Student: Which surface of the YbjN domain-containing protein from Butyricicoccus does this minibinder cover?

Target: MLSREKLEAYLEKEDIEYHLDEEDPDRILVVFQTKALSNVSLDITILNSRTVLFLSRLPLSVPPEHRAAVCEYITRVNYGVVLGGFEMNLDEGDVNYKIVGALGRENEIDREAFCRLLYLGNSMLDKYAPGILAILYGGKTAAEAYQSFTKSNN

Starting binder: SKETISKAEAEIIFKILFTVAEILAKADGEDEDDVLKRLARAVIKHLEEHVDPDNENAKELIKILKELIKELSQ

Here is the predicted structure of the unmutated complex.
């Protein structure tokens, strides 16, 4: 059965430090360091008995003049993504990787499935956030950034 | 009112610049230090034009980027 206590136990088994949100105890807060990024925050939220949300947040606000290009860039990246996706708040410039775990009738997520979702969003930010900065500061179009930051492993 | 950047945002910009420079230098056939200097200058320009000049995180990032440019220009 999906429960906060079960997810906490999985995090503890992974030796991951976490905190519960003071205002919403069904929201678990984790901070990761990745190879390319420091202090990527991950919110794990039990939305209901069958739905768990993993939201990996880039601590960067895209300036208004670059939002259209970054939106195109993440749209290009998302087309090849199988699980989850990038999203941007176009009014504020926040960029996230969102994964929704929709559970079956047993309302179960085993530890292996949980760990897969736990690390995926931060891995995606680690891989693709540099392309965002190439747009912001590197003079690159969305297409150029996509080419440079996705082509390397073809 | 004027825009600000957080400490986390400043740290991420600085750390990612090295990765961006490496990838773009390979992609474009350029010297990595030249690309890195160009990126650092672009960040400084953005911060000076758009971020509150009293924002401590922006001031520190600008200082660090200027030192990086000096070092790479040896």
């Amino acid at each position: 059965m999906l429960s906060r206590e079960k997810l906490e136990a999985y995090l503890e088994k992974e030796d991951i430090e976490y905190h519960l949100d003071e205002e919403d105890p069904d929201r678990i807060l984790v901070v990761f360091q990745t190879k390319a990024l420091s202090n990527v925050s991950l919110d794990i939220t039990i939305l209901n008995s069958r739905t768990v949300l993993f939201l990996s947040r880039l601590p960067l606000s895209v300036p208004p003049e670059h939002r259209a290009a970054v939106c195109e860039y993440i749209t290009r990246v998302n087309y090849g993504v199988v699980l989850g996706g990038f999203e941007m708040n176009l009014d504020e410039g926040d960029v996230n990787y969102k994964i929704v775990g929709a559970l079956g009738r047993e309302n179960e997520i085993d530890r292996e499935a949980f760990c897969r979702l736990l690390y995926l969003g931060n891995s995606m930010l680690d891989k693709y956030a540099p392309g965002i900065l190439a747009i912001l500061y590197g003079g690159k179009t969305a297409a150029e950034a996509y080419q440079s930051f996705t082509k390397s492993n073809n | 009112s004027k825009e600000t950047i957080s400490k986390a945002e400043a740290e991420i910009i600085f750390k990612i610049l090295f990765t961006v420079a490496e990838i773009l230098a390979k992609a474009d056939g350029e010297d990595e230090d030249d690309v890195l200097k160009r990126l650092a200058r672009a960040v400084i320009k953005h911060l000076e034009e758009h971020v509150d000049p009293d924002n401590e995180n922006a001031k520190e990032l600008i200082k660090i980027l200027k030192e990086l440019i000096k070092e790479l220009s040896q």

Tutor: A largely nonpolar patch, formed by the target's loops around L37 and P59 and its helices bearing P130, Y137 and F149. The binder's first helix runs across it, and the second rests on target Y137. Nothing here has been made or tested, so all structures and binding effects are predictions.

Student: The first step makes the binder replacements E3->Y, A8->E and A27->S. A8 rests on target P59, while E3 and A27 graze target P64 and S148. What happens?

Tutor: The modelled interface deteriorates. S27 hydrogen-bonds to target S148 and Y3 skims target P63, but E8 has no lasting contact, and binder E11 loses its hydrogen bond to target N39. Those losses may outweigh the gain. The starting design remains the running best.

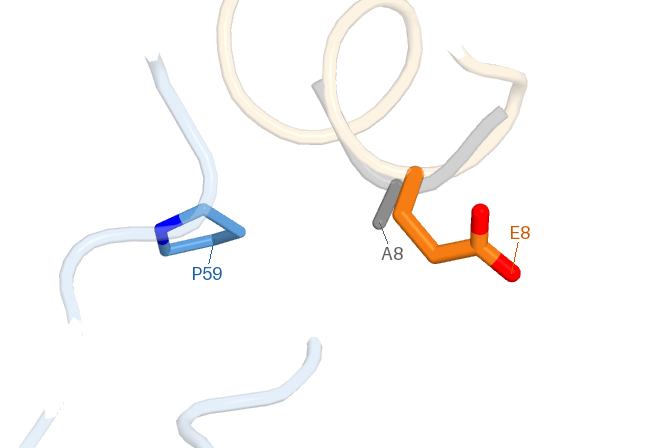
Binder A8->E near target P59, with the old side chain gray, the new one orange and target residues blue. Dashes in these pictures mark polar contacts in a single prediction; a bond that most other predictions lack is treated as absent in the text.

Student: Next come I12->Y, I16->Q and I23->T. These isoleucines touch target L37 and P59; L37, P130 and L133; and S148 and F149, respectively.

Tutor: This is expected to be a stronger binder, and it becomes the running best. Y12 spreads over target V40, L58, P59 and L60, Q16 keeps only target L133, and T23 retains its predecessor's partners. The ring's broader reach may help, though no replacement is isolated.

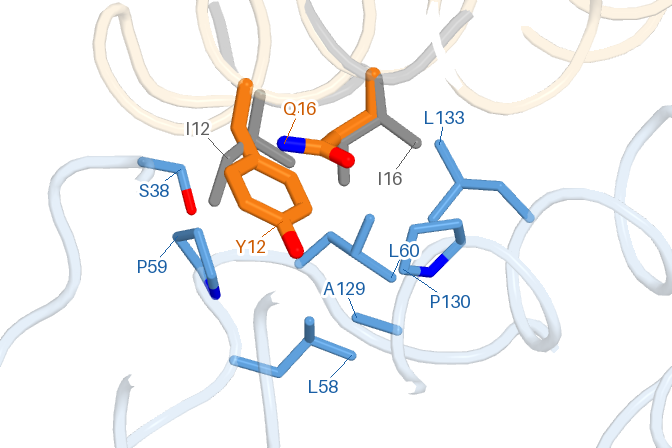
Binder I12->Y and I16->Q beside target L58, P59, L60 and L133.

Student: What about T19->I, A42->S and L47->F? T19 lies on target P130 and A42 on target Y137, while L47 has no regular partner.

Tutor: The modelled interface holds about level, so none is kept. I19 stays on P130, S42 adds a hydrogen bond to Y137's backbone, and F47 just brushes that tyrosine.

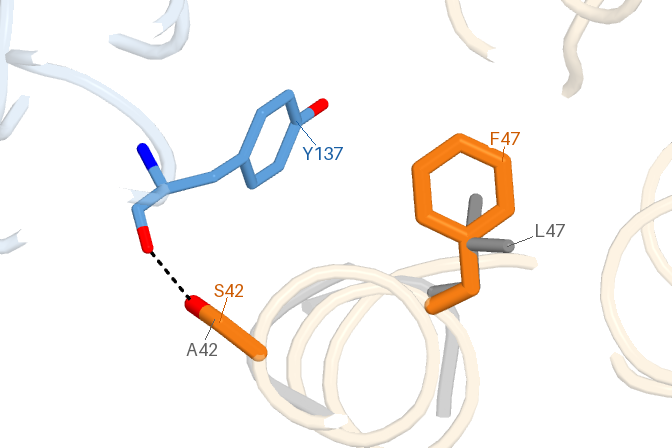
Binder A42->S and L47->F beside target Y137.

Student: Suppose A42->S, at that same target tyrosine, comes with E3->Y, at a loop position now free of the target?

Tutor: Again, little changes in predicted binding. Y3 grazes target P63, and S42 repeats its hydrogen bond, which perhaps only replaces one to water.

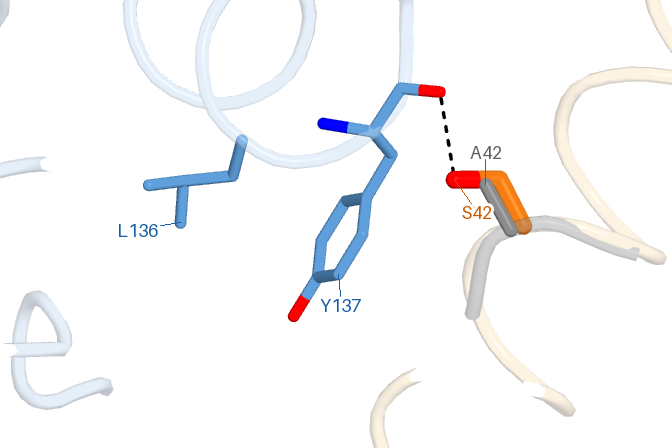
Binder A42->S beside target L136 and Y137.

Student: And E3->Y with K15->N? E3 is unengaged, and K15 lightly touches target L37 and S38.

Tutor: The expected strength is about the same. Neither new residue holds a contact, and the lysine probably has little to lose in this design.

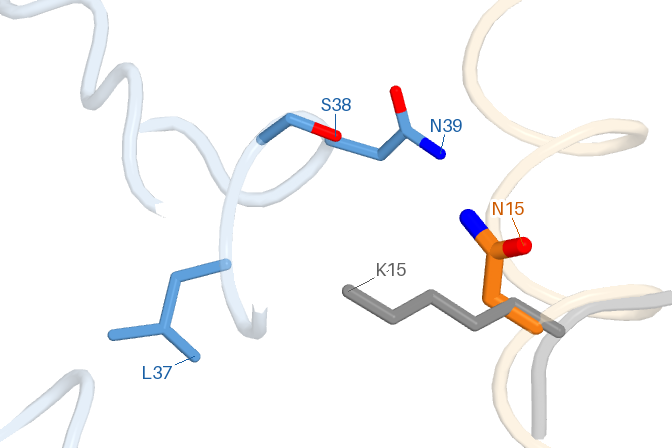
Binder K15->N near target L37, S38 and N39.

Student: The next step tries E9->M, T23->L and K26->Y. E9 lies against target P59 and L60, T23 against target S148 and F149, and K26 has no stable contact.

Tutor: The modelled interface deteriorates sharply. M9 keeps both partners, L23 loses S148, and Y26 finds none. These modest shifts don't explain so large a drop.

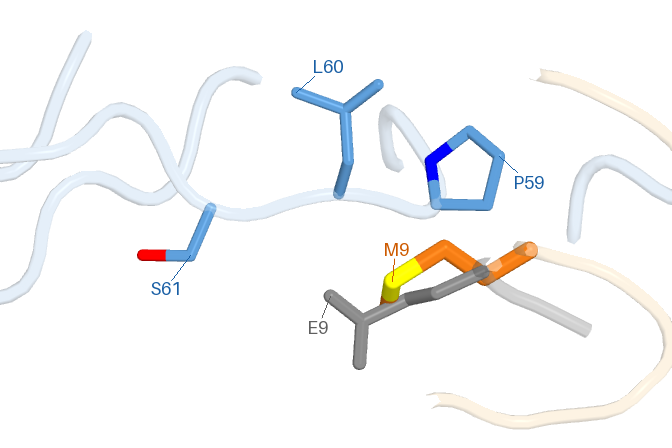
Binder E9->M beside target P59, L60 and S61.

Student: How do E3->Y, K15->N and A42->S fare together? Of the old residues, only A42 sits firmly on the target, at Y137.

Tutor: They leave the modelled interface essentially as good as before. Y3 stays free, N15 skims target A36 and S38, and S42 bonds to Y137's backbone. The running best still dates from the second step.

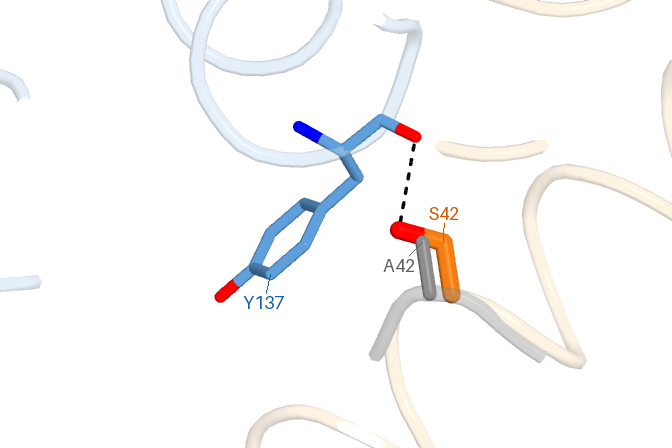
Binder A42->S next to target Y137.

Student: Now Y12->F and Q16->A. Y12 covers target V40, L58, P59 and L60, and Q16 touches target L133.

Tutor: The modelled interface improves greatly, giving a new running best. F12 nestles among target L37, L58, P59, L60 and L133, while A16 makes only light contact. Backbone hydrogen bonds appear from binder A8 to target N39, and from binder E11 and F12 to target S38. Binder K15 now bonds to the backbone of target T34 and L37. Shedding a hydroxyl and shrinking a neighbor plausibly let the helix settle closer, though the credit belongs to the pair.

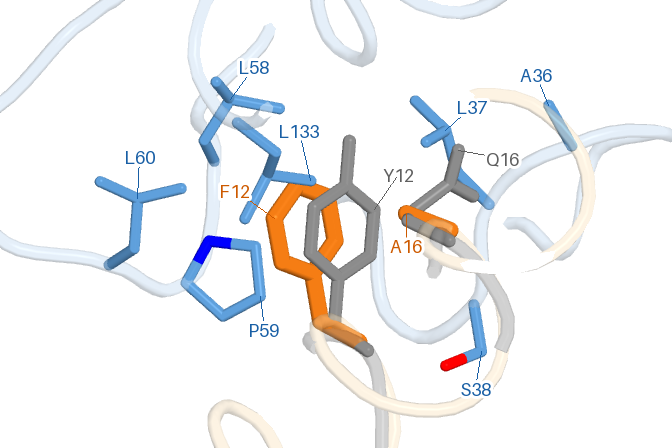
Binder Y12->F and Q16->A among target L37, L58, P59, L60 and L133.

Student: From there, what do E9->G and E11->D do? E9 rests on target P59 and L60, and E11 hydrogen-bonds to target S38 and N39.

Tutor: A weaker binder is expected. D11 preserves those bonds, but G9 scarcely reaches P59, and binder A8 loses its bond to N39. Glycine removes packing surface and may loosen the helix.

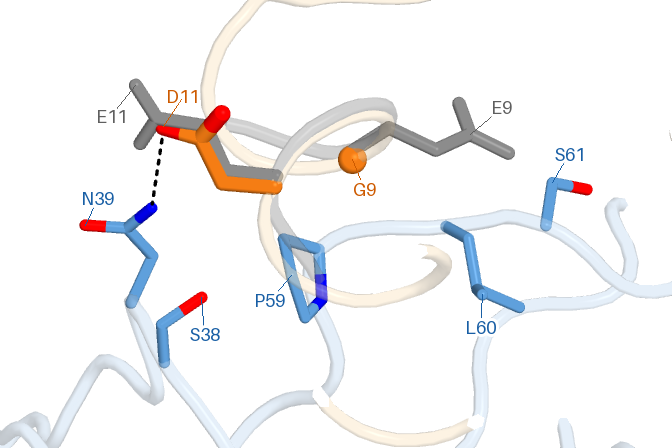
Binder E9->G and E11->D near target S38, N39, P59 and L60.

Student: Consider A16->M, T23->D and D28->N. A16 grazes target A36, L37 and L133, T23 meets target S148 and F149, and D28 forms a salt bridge with target K140.

Tutor: This is expected to be a much weaker binder. M16 gains packing, including on target P130, yet binder A8 and E11 lose their backbone bonds, suggesting that its bulk displaces the helix. D23 keeps only F149, a poor partner for a charge, and neutral N28 gives up the salt bridge. Any of these could contribute.

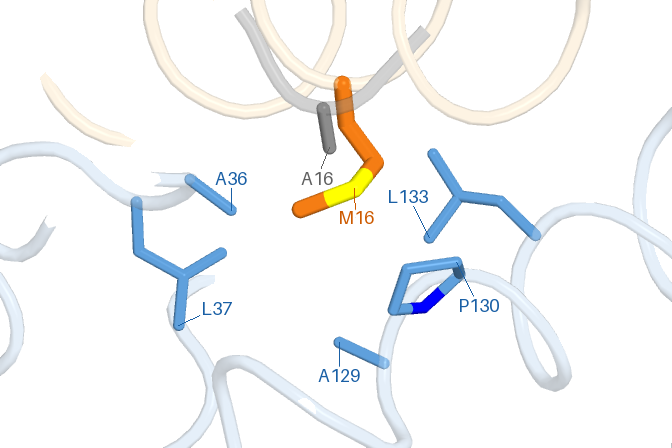
Binder A16->M among target A36, L37, P130 and L133.

Student: What of K15->E with A27->D? K15 bonds to the backbone of target T34 and L37 and lies along target A36 to S38; A27 brushes target S148.

Tutor: The modelled interface deteriorates. D27 gains a hydrogen bond to S148, but E15 hardly reaches the loop, and binder F12 loses its bond to S38. Glutamate cannot donate hydrogen bonds to backbone carbonyls as lysine can, which may explain it.

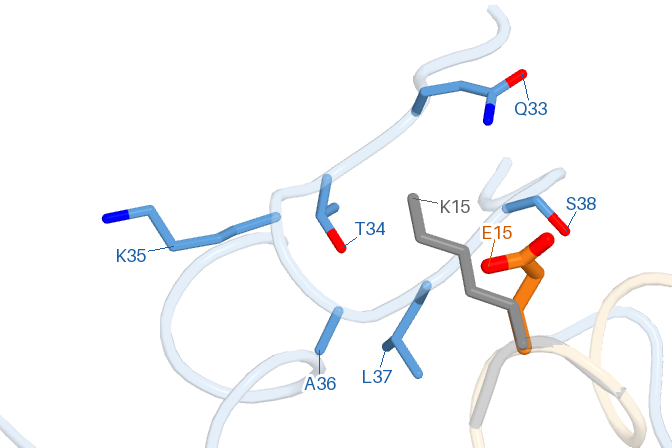
Binder K15->E beside the target's T34 to S38 loop.

Student: And A8->E with K15->P? A8 touches and bonds to target N39, while K15 holds that loop.

Tutor: The pair is expected to make a weaker binder. E8 touches N39 without the bond, P15 only skims the loop, and binder E11 and F12 lose their bonds to target S38. Proline probably also distorts the helix.

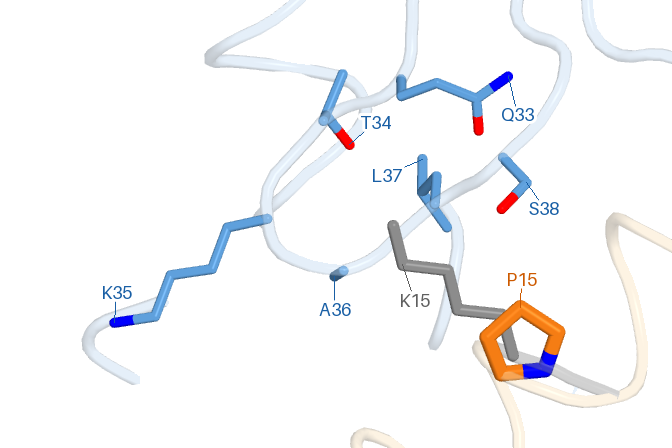
Binder K15->P near target T34, A36, L37 and S38.

Student: Another step combines K15->E, at the same loop, with T19->I, where threonine touches target A36 and P130.

Tutor: Here the modelled interface deteriorates. E15 finds hydrogen bonds to target S38, and I19 keeps only P130. Binder A8, E11 and F12 all lose their backbone bonds, so the helix seems to shift despite some new packing.

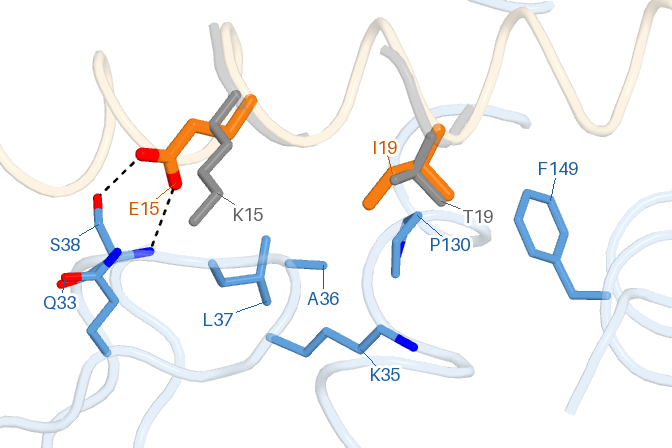
Binder K15->E and T19->I near target A36, L37, S38 and P130.

Student: What about E9->I, F12->Y and K15->E? E9 contacts target P59 and L60, F12 sits in the leucine-rich pocket, and K15 grips the loop.

Tutor: A far weaker binder is expected. I9 loses target L60, Y12 loses target L58, L133 and the S38 bond, and E15 almost lets go. The hydroxyl may suit this greasy pocket less well than a bare ring, but its effect isn't separable.

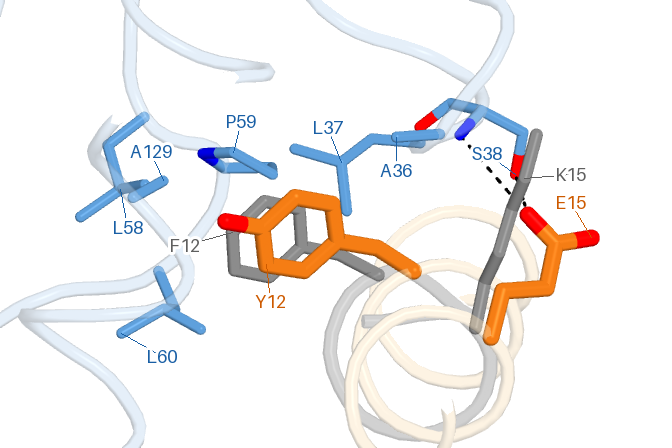
Binder F12->Y and K15->E near target L37, S38, L58, P59 and L60.

Student: Then E9->L, E11->Q and K15->E? E9 meets target P59 and L60, E11 bonds to target S38 and N39, and K15 to the loop's backbone.

Tutor: The modelled interface deteriorates severely. L9 and Q11 keep the old contacts, while E15 retains just a hydrogen bond to S38. Losing the lysine probably matters, but the contacts don't account for the size of the decline.

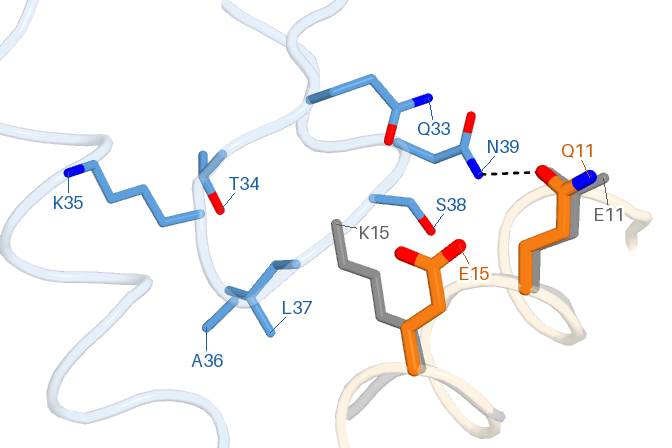
Binder E11->Q and K15->E near target T34, L37, S38 and N39.

Student: And A8->E with K15->E, replacing the residues that bond to target N39 and to target T34 and L37?

Tutor: This is expected to be a weaker binder. E8 keeps alanine's contacts and E15 bonds to target S38, but the lysine's bonds vanish, as does binder F12's. That again suggests lysine matters, though it is never replaced alone.

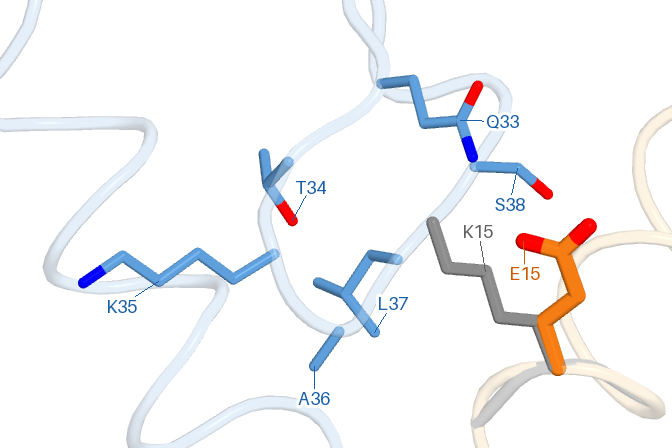
Binder K15->E alongside target Q33 to S38.

Student: Which design is best overall?

Tutor: The one from the eighth step, expected to be a far stronger binder than the start. It carries I12->F, I16->A and I23->T, and its interface is confidently predicted.

Final binder: SKETISKAEAEFIFKALFTVAETLAKADGEDEDDVLKRLARAVIKHLEEHVDPDNENAKELIKILKELIKELSQ

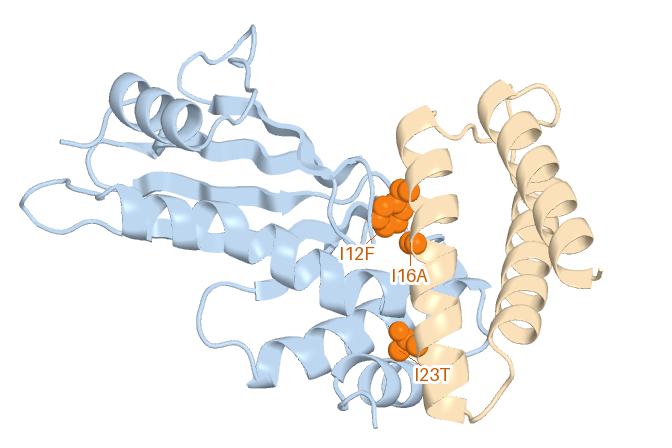
The final complex, with the target pale blue, the binder pale orange and side chains differing from the start as orange spheres.

Student: So what does this target want?

Tutor: The predictions favor phenylalanine at binder position 12, among the target's leucines and P59, with a small residue at 16. They favor lysine at 15 for the target loop's backbone, with binder A8 and E11 bonding to target N39 and S38, and binder E9 against target P59 and L60. Further along, binder T19, V20, T23 and L24 cover the patch from target P130 to F149, binder D28 pairs with target K140, and binder L39, A42, V43 and H46 surround target Y137.

Judging from combined replacements, the predictions argue against bulk at binder position 16, glutamate or proline at 15, glutamate at 8, glycine or greasy residues at 9, and leucine or aspartate at 23. Extra hydrogen bonds from 27 or 42 bring no evident benefit.